Q: What surface does this binder cover?

A: It sits on a Dabb family protein from Oscillospiraceae, covering a loop, parts of the nearby strands and a spot on a helix. The patch mixes charged and hydrophobic side chains. All structures and binding outcomes here are computed predictions, not measurements.

Q: The target's sequence is: MIRHIVFWNLKEEAEGKTKEQNAAVIREGLEALVGKVDGLLMAEVRRNFNPGGMDLCLVSEFESKEALNAYQTNPLHVKVKEFVHKVVTDRAVTDCEL

The starting binder, a nanobody, is: QVQLVETGGGLVQAGGSLRLSCAASGSTSSIFIMGWFRQAPGKEREFVASIYLSSGTTYYADSVKGRFTISRDNGKNMVYLQMHSLKPEDTAIYYCAAYARRAGLSRGATSYWGQGTQVTVSS

Numbering each chain sequentially, with no antibody scheme, how do they meet?

A: The binder's CDR1, CDR2 and framework gather around the target loop from Val34 to Asp38. Its CDR3 touches that loop too, and reaches the target's Leu41, Glu44, Glu61 and Glu63. Each round makes one change to the baseline, the best binder so far.

Q: The first round puts methionine in place of Phe32, a CDR1 residue that grazes target Val34. Should this variant bind worse than the baseline?

A: Yes, it is predicted to bind far worse, and no reliable pose emerges. So faint a contact does not explain the loss; perhaps the ring helps shape CDR1.

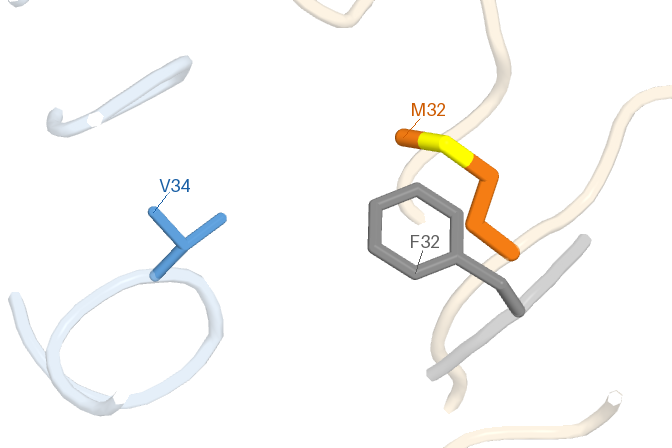
Methionine (orange) in place of binder Phe32 (gray), with target Val34 (blue). Here and below, any dashes link polar atoms that lie close in one sampled model; the text follows the consensus of the predictions, so the two can differ.

Q: In CDR2, Tyr59 rests against target Lys36. With aspartate in place of Tyr59, does the nanobody bind less or more avidly?

A: More avidly, by prediction, and this becomes the baseline. Asp59 still lies against the lysine and adds a salt bridge to it. Pairing opposite charges probably accounts for the gain in this setting.

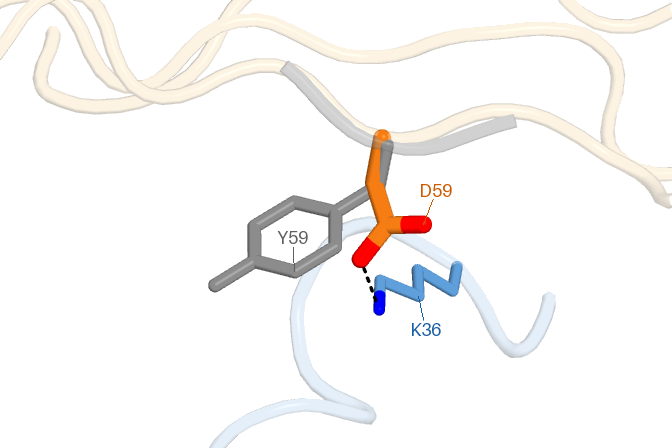
Aspartate in place of binder Tyr59, with target Lys36.

Q: Ile33 in CDR1 lies against target Val34 and Gly35. Would tyrosine in place of Ile33 leave binding unaffected?

A: No, predicted binding drops sharply, and the binder's placement becomes uncertain. A long aromatic side chain may not fit so close to the target loop.

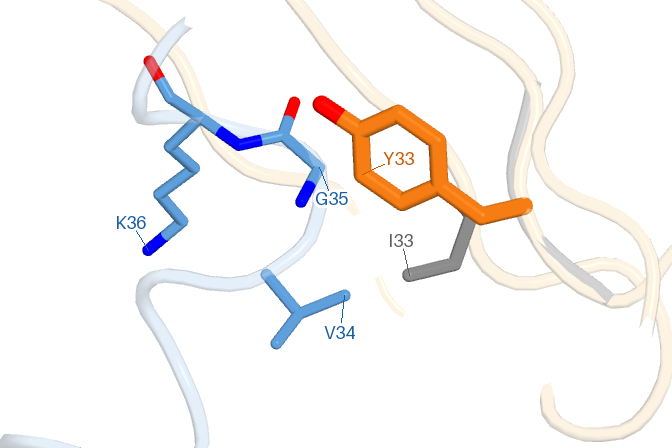
Tyrosine in place of binder Ile33, laid onto the earlier design's pose, with target Val34, Gly35 and Lys36.

Q: Back to the ring that brushes target Val34: with aspartate in place of Phe32, how well does the nanobody bind?

A: Much less well, the prediction suggests, with no dependable pose. Since a flexible hydrophobic residue and a small charged one both lose, the ring's shape may be what matters.

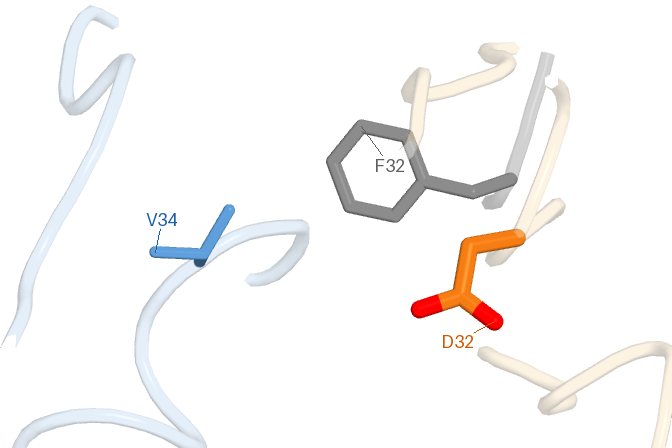
Aspartate in place of binder Phe32, with target Val34.

Q: Arg107 in CDR3 lies against target Glu44 and forms a salt bridge with it, but is also near the target's positive Arg46. Does leucine in place of Arg107 reduce affinity?

A: Yes, it reduces the predicted affinity. Leucine contacts target Met42 and Glu44 but cannot form the bridge. The charge pair seems worth more than the added hydrophobic contact and any relief from repulsion.

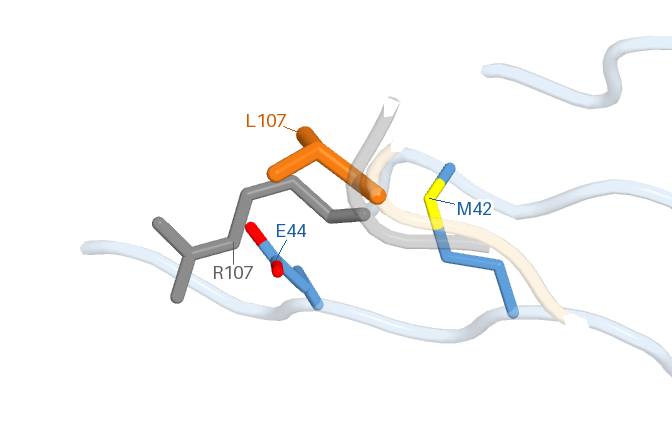
Leucine in place of binder Arg107, with target Met42 and Glu44.

Q: Its neighbour Gly108 only skims target Leu41, Met42 and Glu61. Should the variant with phenylalanine in place of Gly108 bind worse than the baseline?

A: Yes, it is expected to bind far worse, and it cannot be placed with confidence. There may be no room for a ring, or CDR3 may need a backbone bend that glycine adopts most easily.

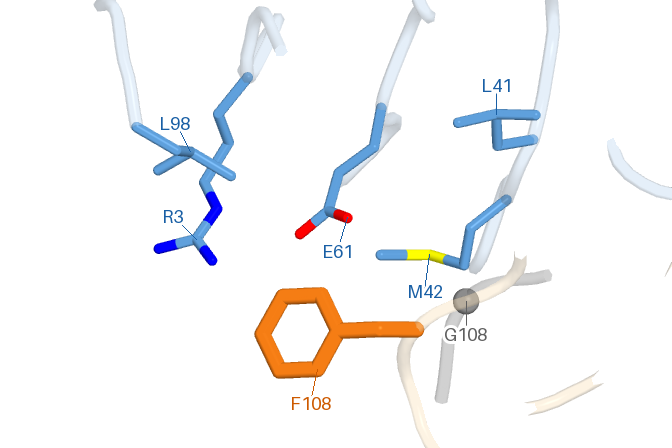
Phenylalanine in place of binder Gly108, with target residues including Leu41, Met42 and Glu61.

Q: Arg102, also in CDR3, makes a salt bridge with target Glu61. Is binding less or more avid with serine in place of Arg102?

A: Far less avid, as modelled. Serine holds no lasting contact with the target, and binder Arg107 also loses its packing against target Glu44. The bridge may therefore help position more of CDR3.

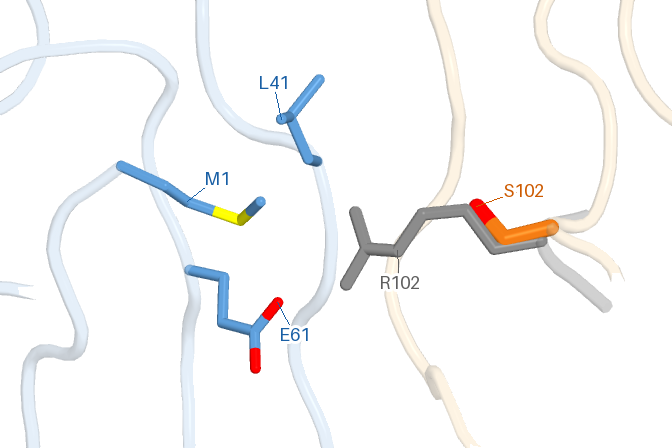
Serine in place of binder Arg102, with target Met1, Leu41 and Glu61.

Q: Tyr99 in CDR3 presses against target Gly35. Is it true that phenylalanine in place of Tyr99 would leave binding as it is?

A: No, computed binding falls steeply, leaving no trustworthy pose. Only a hydroxyl is removed, and the packing contact does not explain its importance. It might support the binder's own structure.

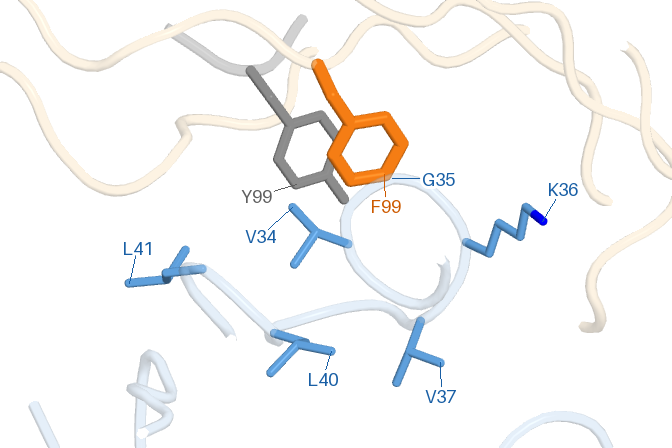
Phenylalanine in place of binder Tyr99, with target Val34 through Val37, Leu40 and Leu41.

Q: Ala109 in CDR3 shares a backbone-to-backbone hydrogen bond with target Leu41. How well does the nanobody bind with glycine in place of Ala109?

A: Probably much less well, going by the prediction, which settles on no convincing pose. Glycine has the same backbone groups, but its flexibility may make them harder to hold in line with the target.

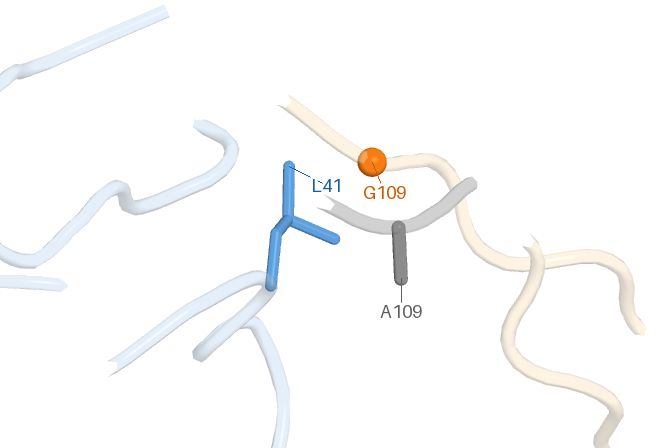
Glycine in place of binder Ala109, with target Leu41.

Q: Ser50 in CDR2 lightly touches target Gly35 and Lys36. Does tyrosine in place of Ser50 reduce affinity?

A: Yes, predicted affinity is greatly reduced. Yet the tyrosine lies against both residues and hydrogen-bonds to the backbone of target Ala32. These contacts do not explain the loss, though accommodating the ring might strain the fit.

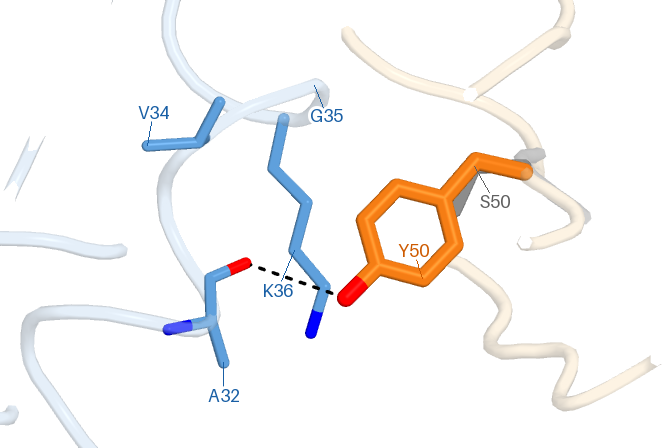
Tyrosine in place of binder Ser50, with target Ala32, Val34, Gly35 and Lys36.

Q: Lysine in place of Arg102 keeps the positive charge that pairs with target Glu61. Should this variant bind worse than the baseline?

A: Yes, far worse in the prediction. Lysine only brushes target Met1 and Glu61, with no salt bridge. Taken with the serine result, this suggests a need for arginine's reach and its broad, hydrogen-bonding guanidinium group.

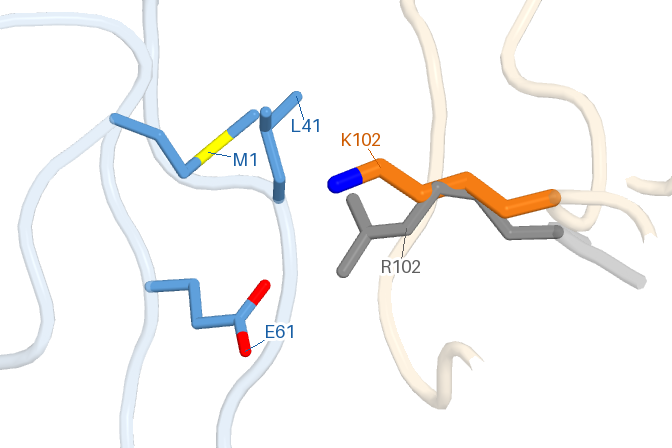
Lysine in place of binder Arg102, with target Met1, Leu41 and Glu61.

Q: With serine in place of Ala109, whose backbone pairs with target Leu41, is binding less or more avid?

A: Less avid, as computed. The backbone bond survives, and serine adds a hydrogen bond to the same leucine's backbone. That may not repay the cost of taking a hydroxyl out of water. Alanine seems to offer both more rigidity than glycine and less polarity than serine.

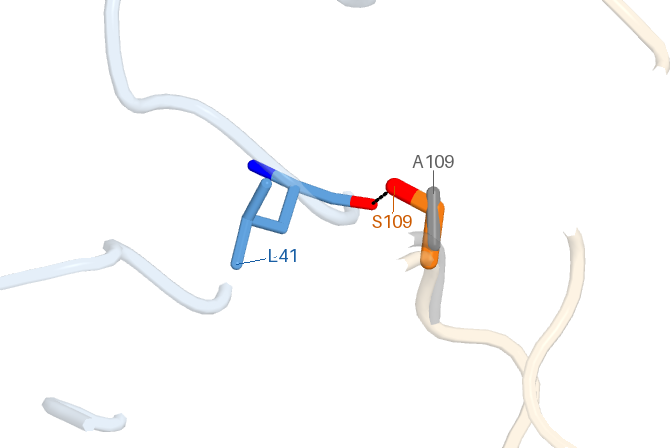
Serine in place of binder Ala109, with target Leu41.

Q: Would asparagine in place of Ser50, which just reaches target Gly35 and Lys36, leave binding unaffected?

A: No, predicted binding rises, and Asn50 joins Asp59 in the baseline. It hydrogen-bonds to the backbone of target Gly35. Glycine leaves its backbone accessible, and asparagine probably spans a gap that serine cannot, without tyrosine's bulk.

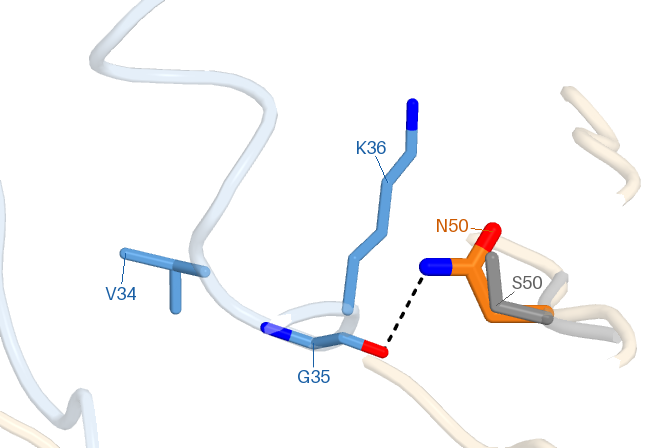
Asparagine in place of binder Ser50, with target Val34, Gly35 and Lys36.

Q: Ser111 in CDR3 hydrogen-bonds to target Glu63. How well does the nanobody bind with threonine in place of Ser111?

A: It is expected to bind less well than before. Threonine loses the bond and only grazes target Leu41 and Glu63. Its extra methyl may turn the hydroxyl away from the carboxylate.

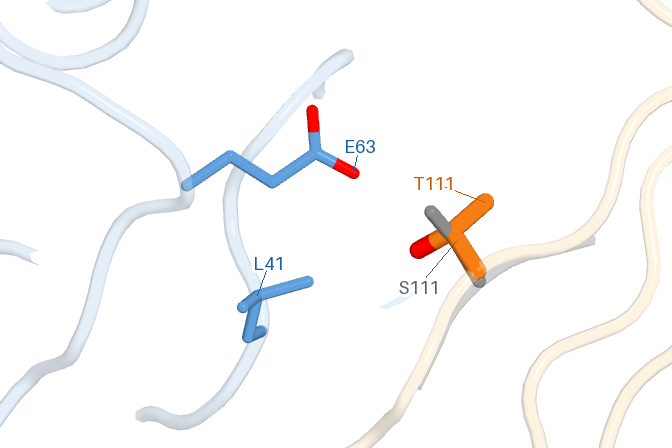
Threonine in place of binder Ser111, with target Leu41 and Glu63.

Q: Ser30 in CDR1 has no persistent contact with the target. Does glycine in place of Ser30 reduce affinity?

A: No, predicted affinity stays about the same, and the baseline keeps serine. Glycine does not engage the target either, so this position probably lies outside the working interface.

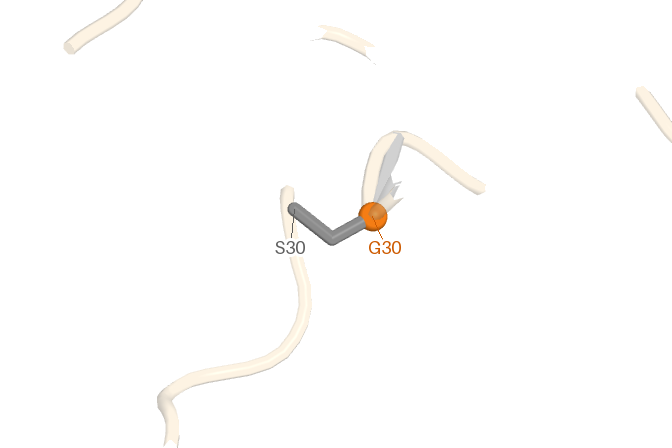
Glycine in place of binder Ser30, with no target residue near enough to draw.

Q: In the current baseline, Ile33 rests on target Gly35. Should the variant with glutamate in place of Ile33 bind worse?

A: Yes, modelled binding is far worse, and the pose is unresolved. A carboxylate pressed against this uncharged spot would probably shed water without finding a partner.

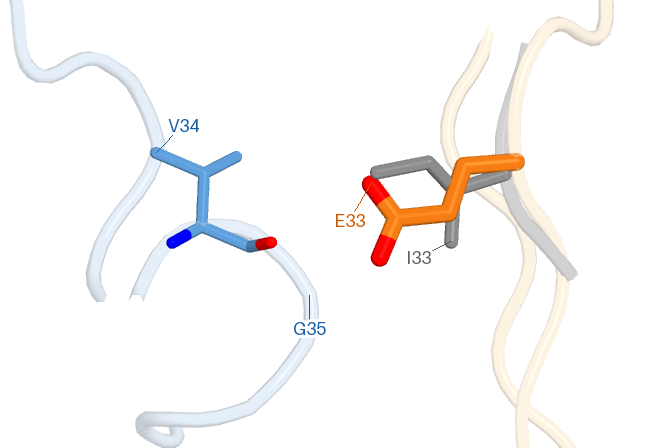
Glutamate in place of binder Ile33, laid onto the earlier design's pose, with target Val34 and Gly35.

Q: At that same contact with target Gly35, does leucine in place of Ile33 make binding less or more avid?

A: About equally avid, by prediction, so isoleucine stays. Leucine makes only light contact with target Val34 and Gly35. Set beside tyrosine and glutamate, it suggests that moderate size and hydrophobicity matter more here than exact branching.

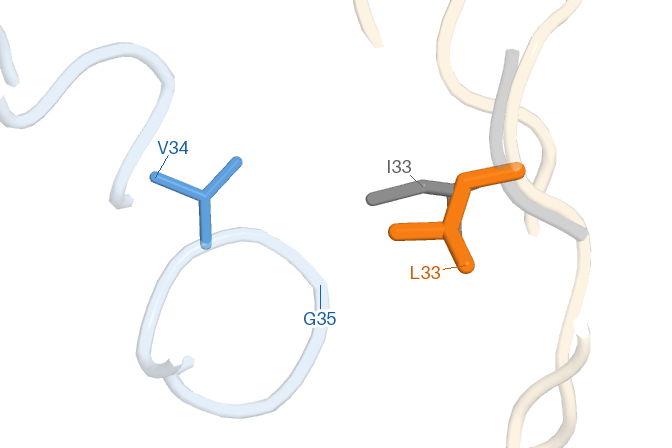
Leucine in place of binder Ile33, with target Val34 and Gly35.

Q: Binder Asp59 lies against target Lys36 and pairs with its charge. Would restoring tyrosine in place of Asp59 leave binding unaffected?

A: Yes, predicted binding is essentially unaffected, and the baseline keeps aspartate. Tyrosine retains the packing but gives up the salt bridge. Aspartate's earlier advantage may matter less now that binder Asn50 holds the same target loop, though the contacts cannot settle that.

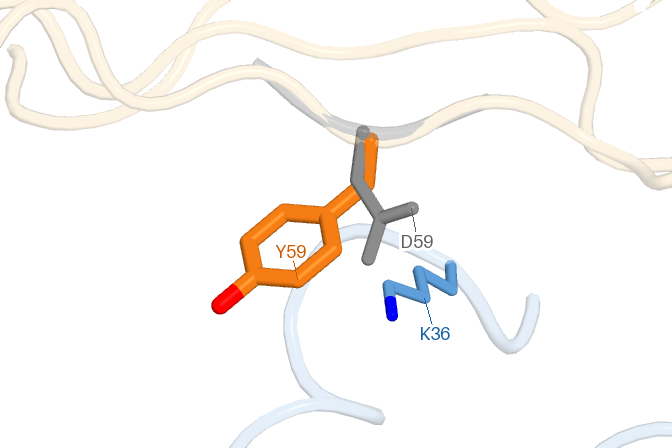
Tyrosine in place of binder Asp59, with target Lys36.

Q: Binder Gly108 now skims target Leu41 and Met42. How well does the nanobody bind with leucine in place of Gly108?

A: Far less well, according to the prediction. Leucine settles against target Met42 and Glu61, while binder Arg102 loses its salt bridge to that glutamate. Crowding is the likely cause, which would fit the phenylalanine result too.

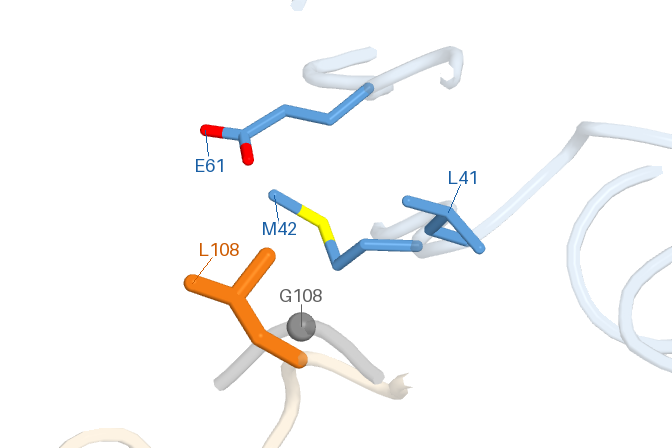
Leucine in place of binder Gly108, with target Leu41, Met42 and Glu61.

Q: Which design comes out best overall?

A: The one with asparagine in place of Ser50 and aspartate in place of Tyr59. It is predicted to bind far better than the starting nanobody, with a confidently modelled interface.

Its sequence is: QVQLVETGGGLVQAGGSLRLSCAASGSTSSIFIMGWFRQAPGKEREFVANIYLSSGTTDYADSVKGRFTISRDNGKNMVYLQMHSLKPEDTAIYYCAAYARRAGLSRGATSYWGQGTQVTVSS

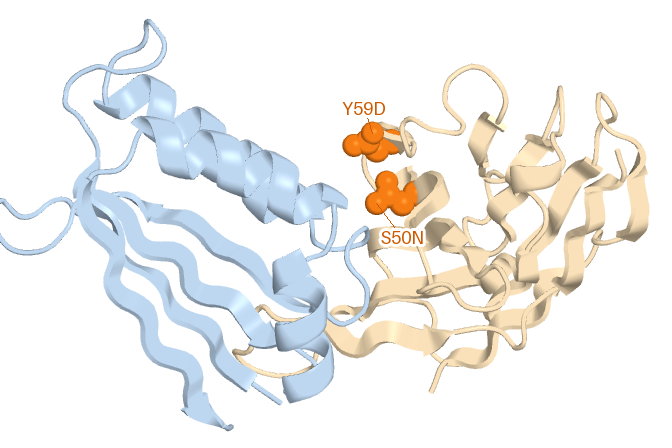
The final complex, with the target in pale blue, the binder in pale orange and the side chains that differ from the start as orange spheres.

Q: What does this target want from a binder?

A: Around the target's Gly35 and Lys36, the predictions favor asparagine at binder position 50 to reach the backbone, a medium aliphatic residue at 33, and tyrosine, hydroxyl included, at 99. Aspartate at 59 complements the lysine, although tyrosine does about as well once Asn50 is present. The binder's Phe32 is favored despite its slight contact.

Along CDR3, they favor arginines at 102 and 107 for target Glu61 and Glu44, glycine at 108, alanine at 109 for backbone pairing with target Leu41, and serine at 111 for target Glu63. In the framework, Phe37, Phe47 and Trp113 together cover target Lys36, Asp38 and Leu76, while binder Arg45 forms a salt bridge with that aspartate; no round tests those positions.

The predictions disfavor bulk at binder positions 50 and 108, a large ring or negative charge at 33, and even similar-looking substitutes at 99, 102, 109 and 111. Extra contacts alone are a poor guide: what they favor is a compact polar side chain that reaches a partner while leaving the existing fit intact.